The starting design was a 119-residue nanobody, modelled against one helical face of an acyl carrier protein from Gammaproteobacteria.

Target: MERANLYLILKAELLNIAPEASLDDVDGNADLREELDLDSLDFLHLIIAIGKRIGVEIPEADYGRIHSLDALLDYLESSEALARKRS

Starting design: QVKLQESGGGLVQPGGSLRLSCASSVPLSSFLVVGWYRQAPGKQRELVAGITDEGVAEYADSVKGRFTISRDDAKNTVFLQMNSLTTEDTAVYYCNAVRYLRSRSYAYWGQGTQVTVSS

Residues are numbered sequentially along each chain, not by an antibody scheme. All the structures and binding outcomes here were predicted, and none was measured.

The binder's framework cradled the start of the target's first helix: Y37 hydrogen-bonded to N5, R45 formed a salt bridge with E2, and L47 rested on A4. CDR1 covered the target's I9, while CDR2 followed the helix from Y7 to N16 and reached R53. CDR3 met the target's M1, N5, I54, G55 and C-terminal end. All mutations below are in the binder.

The first mutant combined L32I, E54N and E58D, and its predicted affinity was essentially unchanged. In CDR1, I32 kept the contact with the target's I9 and added R53. In CDR2, N54 gave up a hydrogen bond to the target's N16 but escaped the like charge of E13, which may have been an even trade. The shorter D58 lost contact with the target's Y7 and L8 but held the salt bridge to K11. The starting design remained the running best.

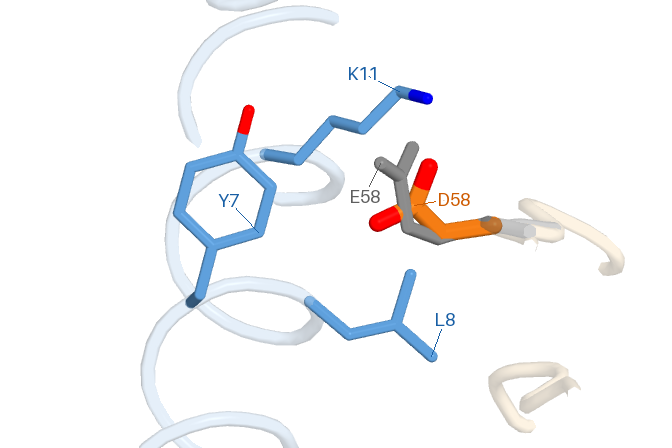
E58D beside the target's Y7, L8 and K11, with the old side chain gray, the new one orange and target residues blue. These views use one predicted model apiece and draw its polar contacts as dashes; the text counts only contacts that most of the models share.

V56A with E58L was predicted to be severely damaging. The binder's V56 had nestled among the target's K11, A12 and L15, and E58 had paired with K11. The mutant could not be placed reliably, plausibly because alanine covers less of that patch and leucine cannot answer the lysine's charge.

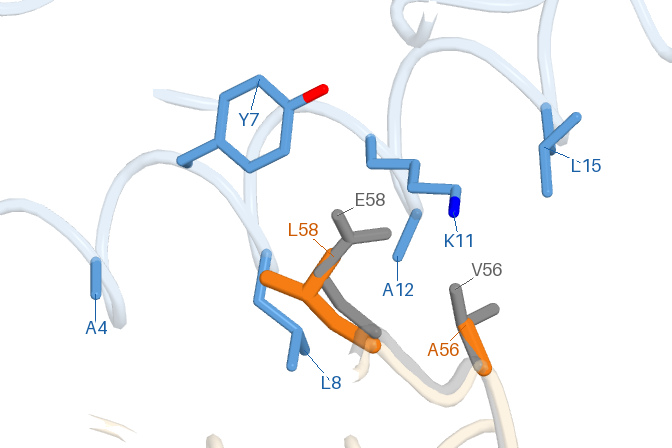
E58L and V56A with the target's A4, Y7, L8, K11, A12 and L15.

L32F and G50D together were predicted to bind far worse, again without a dependable binding mode. The binder's L32 had lain against the target's I9, and G50, in CDR2, only grazed L8. An aspartate there would put charge beside a hydrophobic side chain, though the bulkier phenylalanine may also have fitted badly.

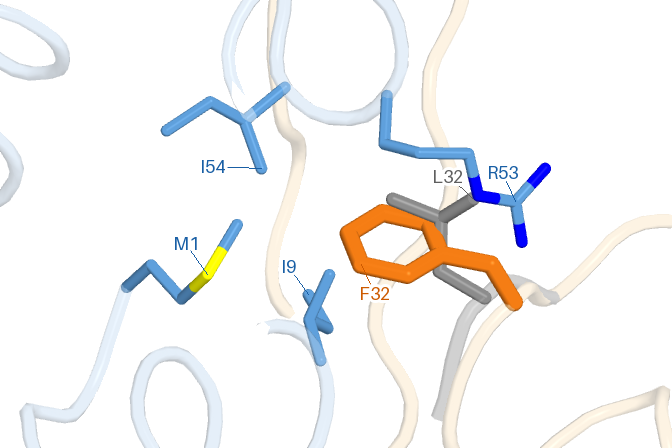
L32F, laid onto the earlier design's pose, with the target's M1, I9, R53 and I54.

The CDR3 pair N96S and Y100E was predicted to be harmless but brought no gain. Serine lost the hydrogen bond from N96 to the target's N5, and glutamate left the tyrosine's place on I54 and G55, only brushing R53. The binder's V33 picked up the target's L8. Neither lost interaction seemed indispensable, and the running best stood.

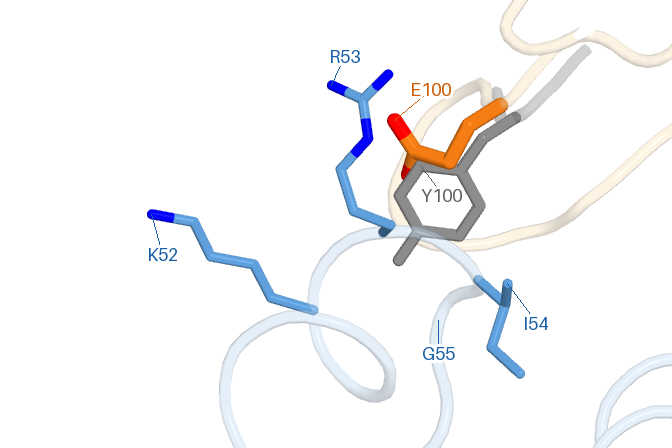
Y100E near the target's K52, R53, I54 and G55.

A57T with E58D was predicted to be advantageous and became the running best. T57 preserved a backbone hydrogen bond to the target's K11, while D58 kept Y7 and the K11 salt bridge but released L8. The binder's V33 shifted from the target's I9 to N5 and L8. Threonine favors extended backbones and may have steadied this stretch of CDR2, but the contacts showed no clear cause for the gain.

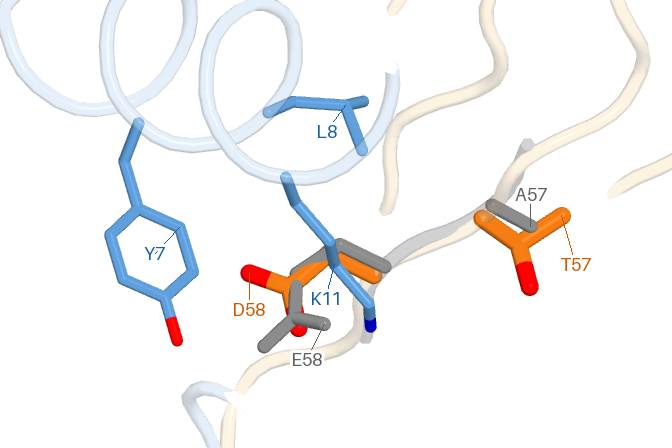
E58D and A57T alongside the target's Y7, L8 and K11.

With D53I and E54N, predicted affinity was lower. The binder's D53 had formed a salt bridge with the target's R53, and E54 a hydrogen bond with N16; neither replacement held a lasting contact. Since E54N had been tolerated in the first mutant, the lost salt bridge was the likelier cause.

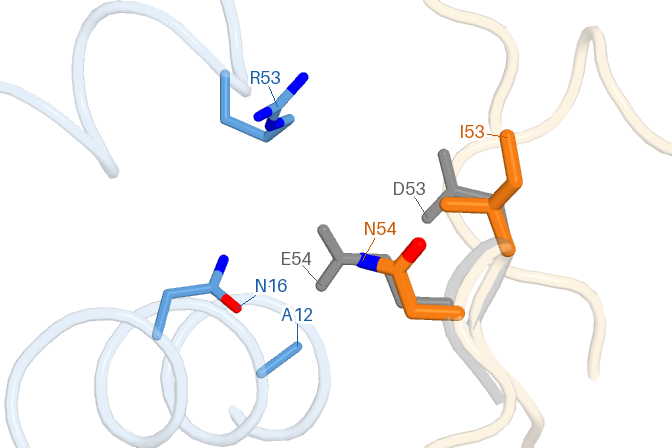
E54N and D53I with the target's A12, N16 and R53.

The triple mutant L32S, T57N and S105P was predicted to be harmful. The small, polar S32 abandoned the target's I9 and scarcely reached R53, while N57 retained the backbone bond to K11. In CDR3, proline settled on the target's M1, where serine had by now been making only glancing contacts. The binder's V33 and Y100 moved onto I9, but gave up L8 and G55 respectively, and E54 paired with R53. That rearrangement may not have made up for the missing leucine.

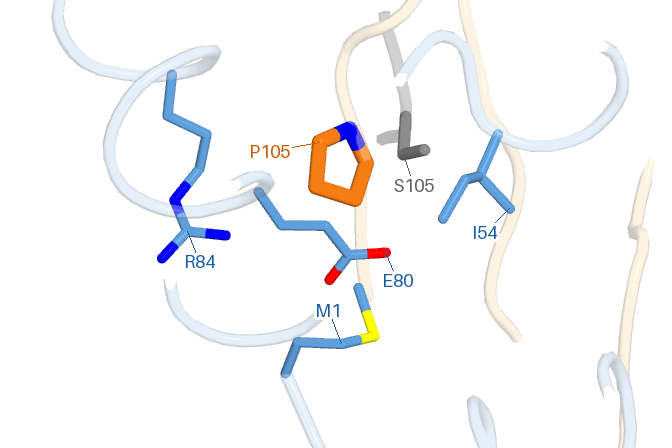
S105P among the target's M1, I54, E80 and R84.

T52Y and V56L were predicted to bind much worse, and no convincing complex emerged. Both CDR2 residues had sat directly on the target's helix, T52 on L8 and V56 on K11, A12 and L15. Enlarging them together probably crowded a close fit.

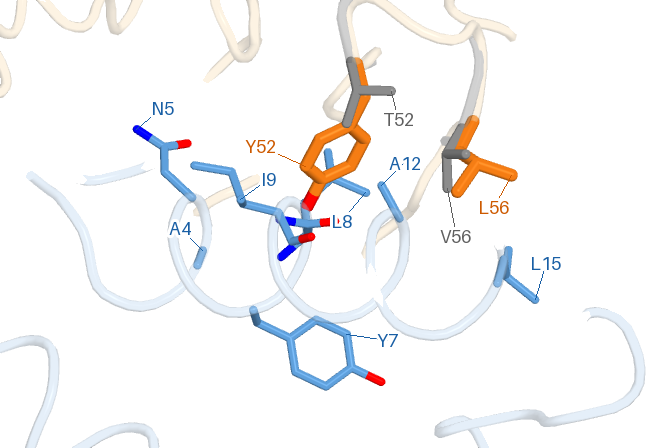
V56L and T52Y, laid onto the earlier design's pose, with the target's A4, N5, Y7, L8, I9, A12 and L15.

For T52D with D58A, predicted affinity fell steeply and the binder's position became uncertain. Aspartate brought charge to where threonine had touched the target's L8, and alanine removed the carboxylate that had paired with K11. Either could have undermined CDR2's hold.

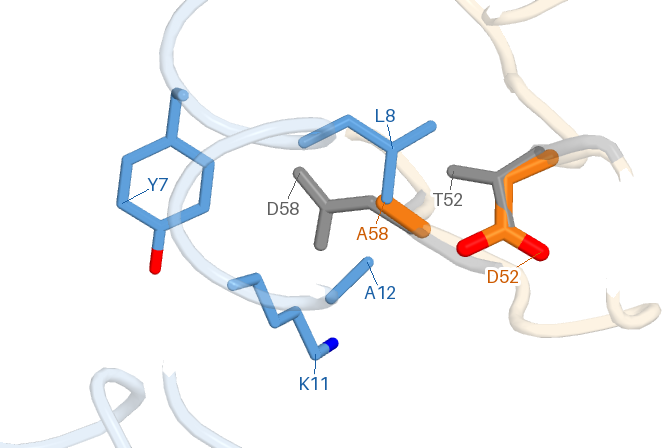
D58A and T52D, laid onto the earlier design's pose, with the target's Y7, L8, K11 and A12.

L32I, V34M and R104A were together predicted to be helpful, and all three entered the running best. I32 touched the target's I9 and R53, as leucine had in the preceding design, and the neighboring V33 regained I9. Position 34 made no persistent target contact before or after, and A104 largely withdrew from the target's S87. Slightly better seating of CDR1 was one possible reason, but no single mutation could be credited.

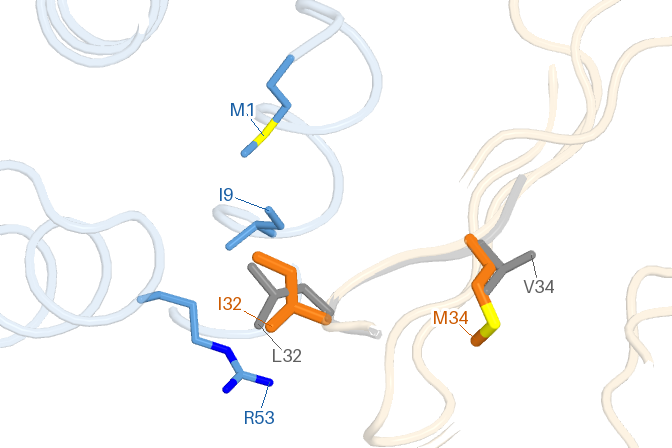
L32I and V34M with the target's M1, I9 and R53.

I32V with T52S was predicted to bind worse. Each mutation removed just a methyl group, yet V32 only skimmed the target's I9 and R53, and S52 loosened from L8. The binder's V56 gained contact with L8, apparently not enough to compensate. This surface seemed sensitive to small losses of hydrophobic volume.

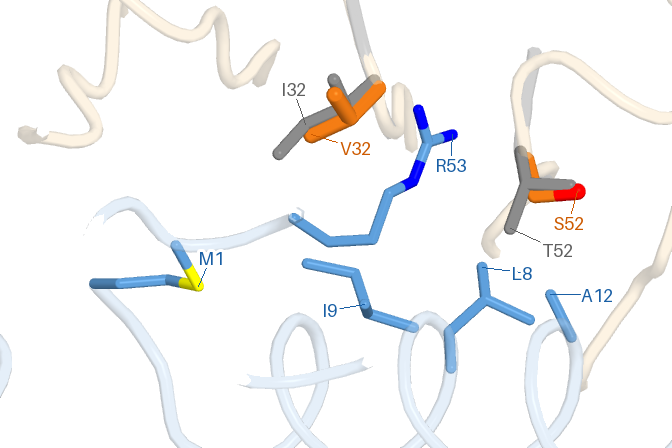
I32V and T52S against the target's M1, L8, I9, A12 and R53.

G50E and S103A were predicted to be strongly harmful. E50 pressed against the target's L8, and the binder shifted. In CDR3, A103 went from a faint contact with the target's G55 to touching the target's V56 and making a backbone hydrogen bond with I54. Other CDR3 contacts formed too, but the binder's V33 lost N5 and L8, and Y37 lost E2. A side chain at position 50 may have levered the binder off its seat.

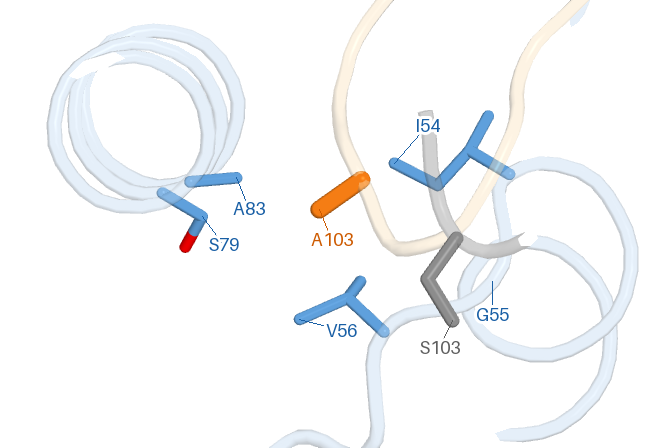
S103A, with the old binder laid onto the new pose, beside the target's I54, G55, V56, S79 and A83.

Predicted affinity was lower for T57N with D58K. N57 again kept the backbone bond to the target's K11. K58 lay along Y7 and L8 and removed the like-charge pairing with the target's D24, but forfeited the K11 salt bridge. That bridge was probably worth more than the repulsion cost, although T57N had also been present in an earlier unfavorable mutant.

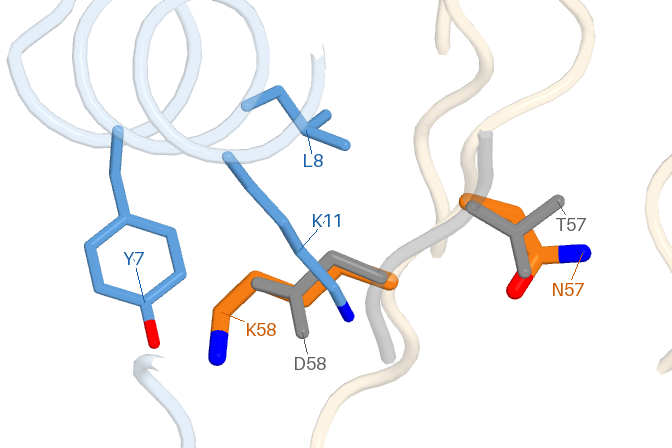
D58K and T57N near the target's Y7, L8 and K11.

G50F with T52A was predicted to be very damaging, leaving no trustworthy pose. Alanine cut back the threonine that had met the target's L8, and phenylalanine put a ring where glycine had left room beside that leucine. With acidic and aromatic replacements both faring badly, limited space at position 50 was the simplest reading, though each came with another mutation.

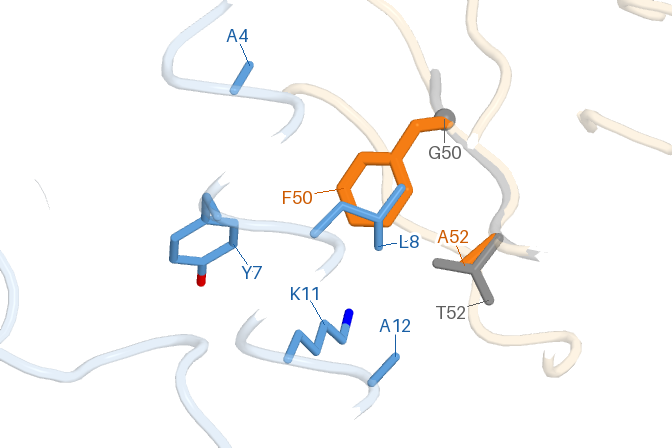
G50F and T52A, laid onto the earlier design's pose, with the target's A4, Y7, L8, K11 and A12.

D58E and Y100F were predicted to be tolerated, with no real change, so neither was kept. E58 retained the salt bridge to the target's K11 and reached L8 as well as Y7. F100 stayed on I54 but lost R53 and G55. Either acid appeared to serve at position 58, and the tyrosine hydroxyl seemed dispensable.

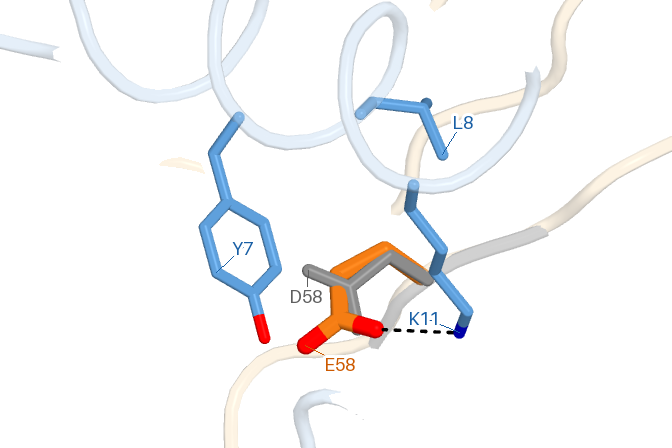
D58E with the target's Y7, L8 and K11.

S105T with Y106W was predicted to bind better and took over as the running best. Where serine had hovered, T105 fitted against the target's M1, I54 and E80 and hydrogen-bonded to E80. Threonine offers both a methyl and a hydroxyl, a good match for this mixed surface. W106, like the tyrosine, only brushed the target's S87, so the contacts pointed to T105 without proving it responsible.

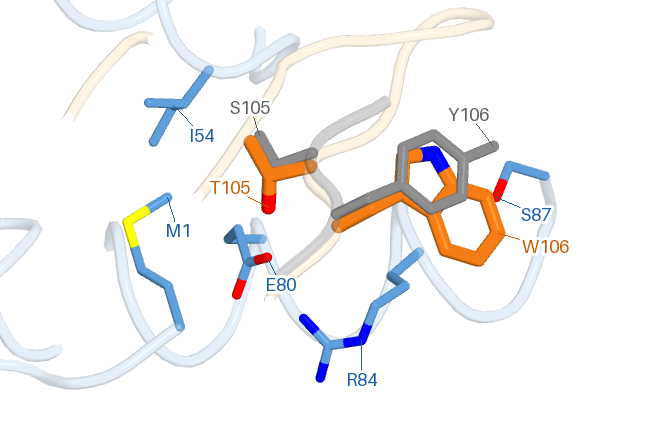
S105T and Y106W with the target's M1, I54, E80, R84 and S87.

N96V and T105N lowered predicted affinity sharply. V96 lost the hydrogen bond to the target's N5. N105 kept M1 and the E80 hydrogen bond, but exchanged packing against I54 for a bond to its backbone. The pose moved, separating the binder's D58 from L8, V98 from M1 and W109 from E2. Because N96S had been tolerated, the lost N5 bond alone was an unlikely explanation; valine's shape or the loss of threonine's methyl may have mattered more.

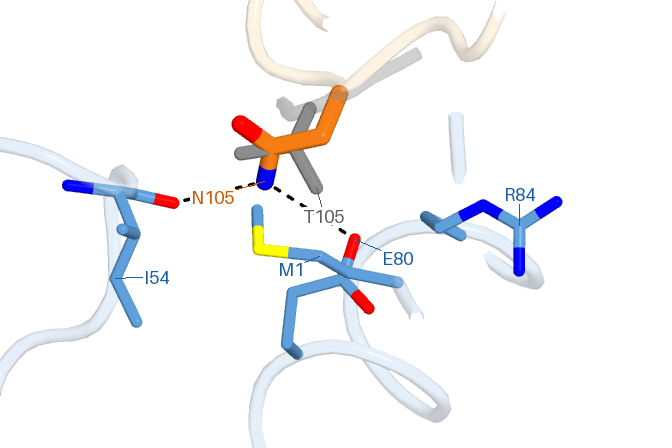
T105N among the target's M1, I54, E80 and R84.

I51W with T105L was predicted to bind far worse. L105 still covered the target's M1, I54 and E80 but could not hydrogen-bond. Position 51, in CDR2, remained marginal to the target's L8, while the binder's D58 lost Y7. Tryptophan may have disturbed the loop from within, but these modest contact changes did not fully explain so large a drop.

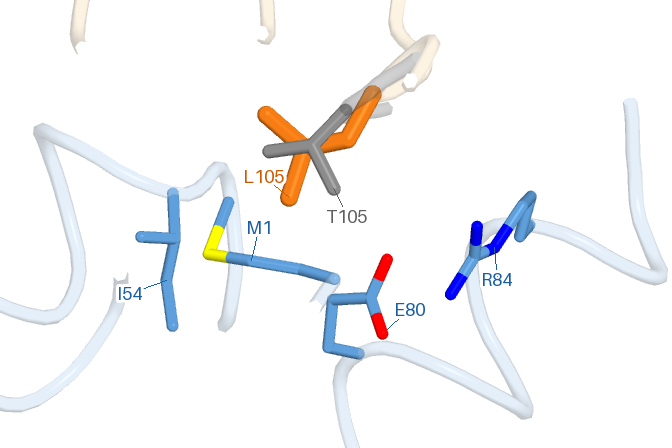
T105L facing the target's M1, I54, E80 and R84.

The best design overall was the one completed by S105T and Y106W, which also carried L32I, V34M, A57T, E58D and R104A. It was predicted to bind far better than the start, with a confidently modelled interface in which A104 now rested on the target's R84.

Final design: QVKLQESGGGLVQPGGSLRLSCASSVPLSSFIVMGWYRQAPGKQRELVAGITDEGVTDYADSVKGRFTISRDDAKNTVFLQMNSLTTEDTAVYYCNAVRYLRSATWAYWGQGTQVTVSS

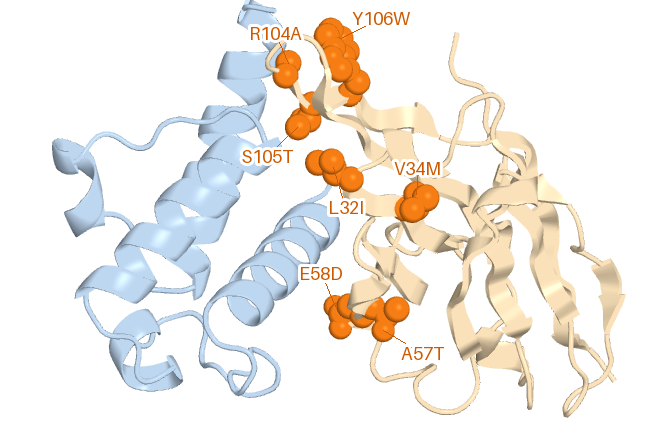
The final complex, with the target pale blue, the binder pale orange and side chains that differ from the start as orange spheres.

The predictions favored a binder that fitted closely along the target's first helix, with compact, branched side chains at I32, V33, T52 and V56 covering the target's L8, I9, A12 and L15, and glycine at position 50 leaving room for L8. Around this patch they favored an acid at binder position 58 for the target's K11, aspartate at 53 for R53, and threonine at 57, whose backbone also held K11. At 105, threonine suited both the hydrophobic M1 and I54 and the carboxylate of E80. The framework's Y37, R45, L47 and W109 held the start of the helix in the final model but were never varied, while positions 54 and 100 looked more forgiving.

The combinations to avoid, by these predictions, were those that added bulk at 50 to 52, put charge against the target's L8, shrank 32, 52 or 56, removed either salt-bridging acid, or made 105 purely hydrophobic. Since mutations always came in groups, these preferences remained inferences about individual positions.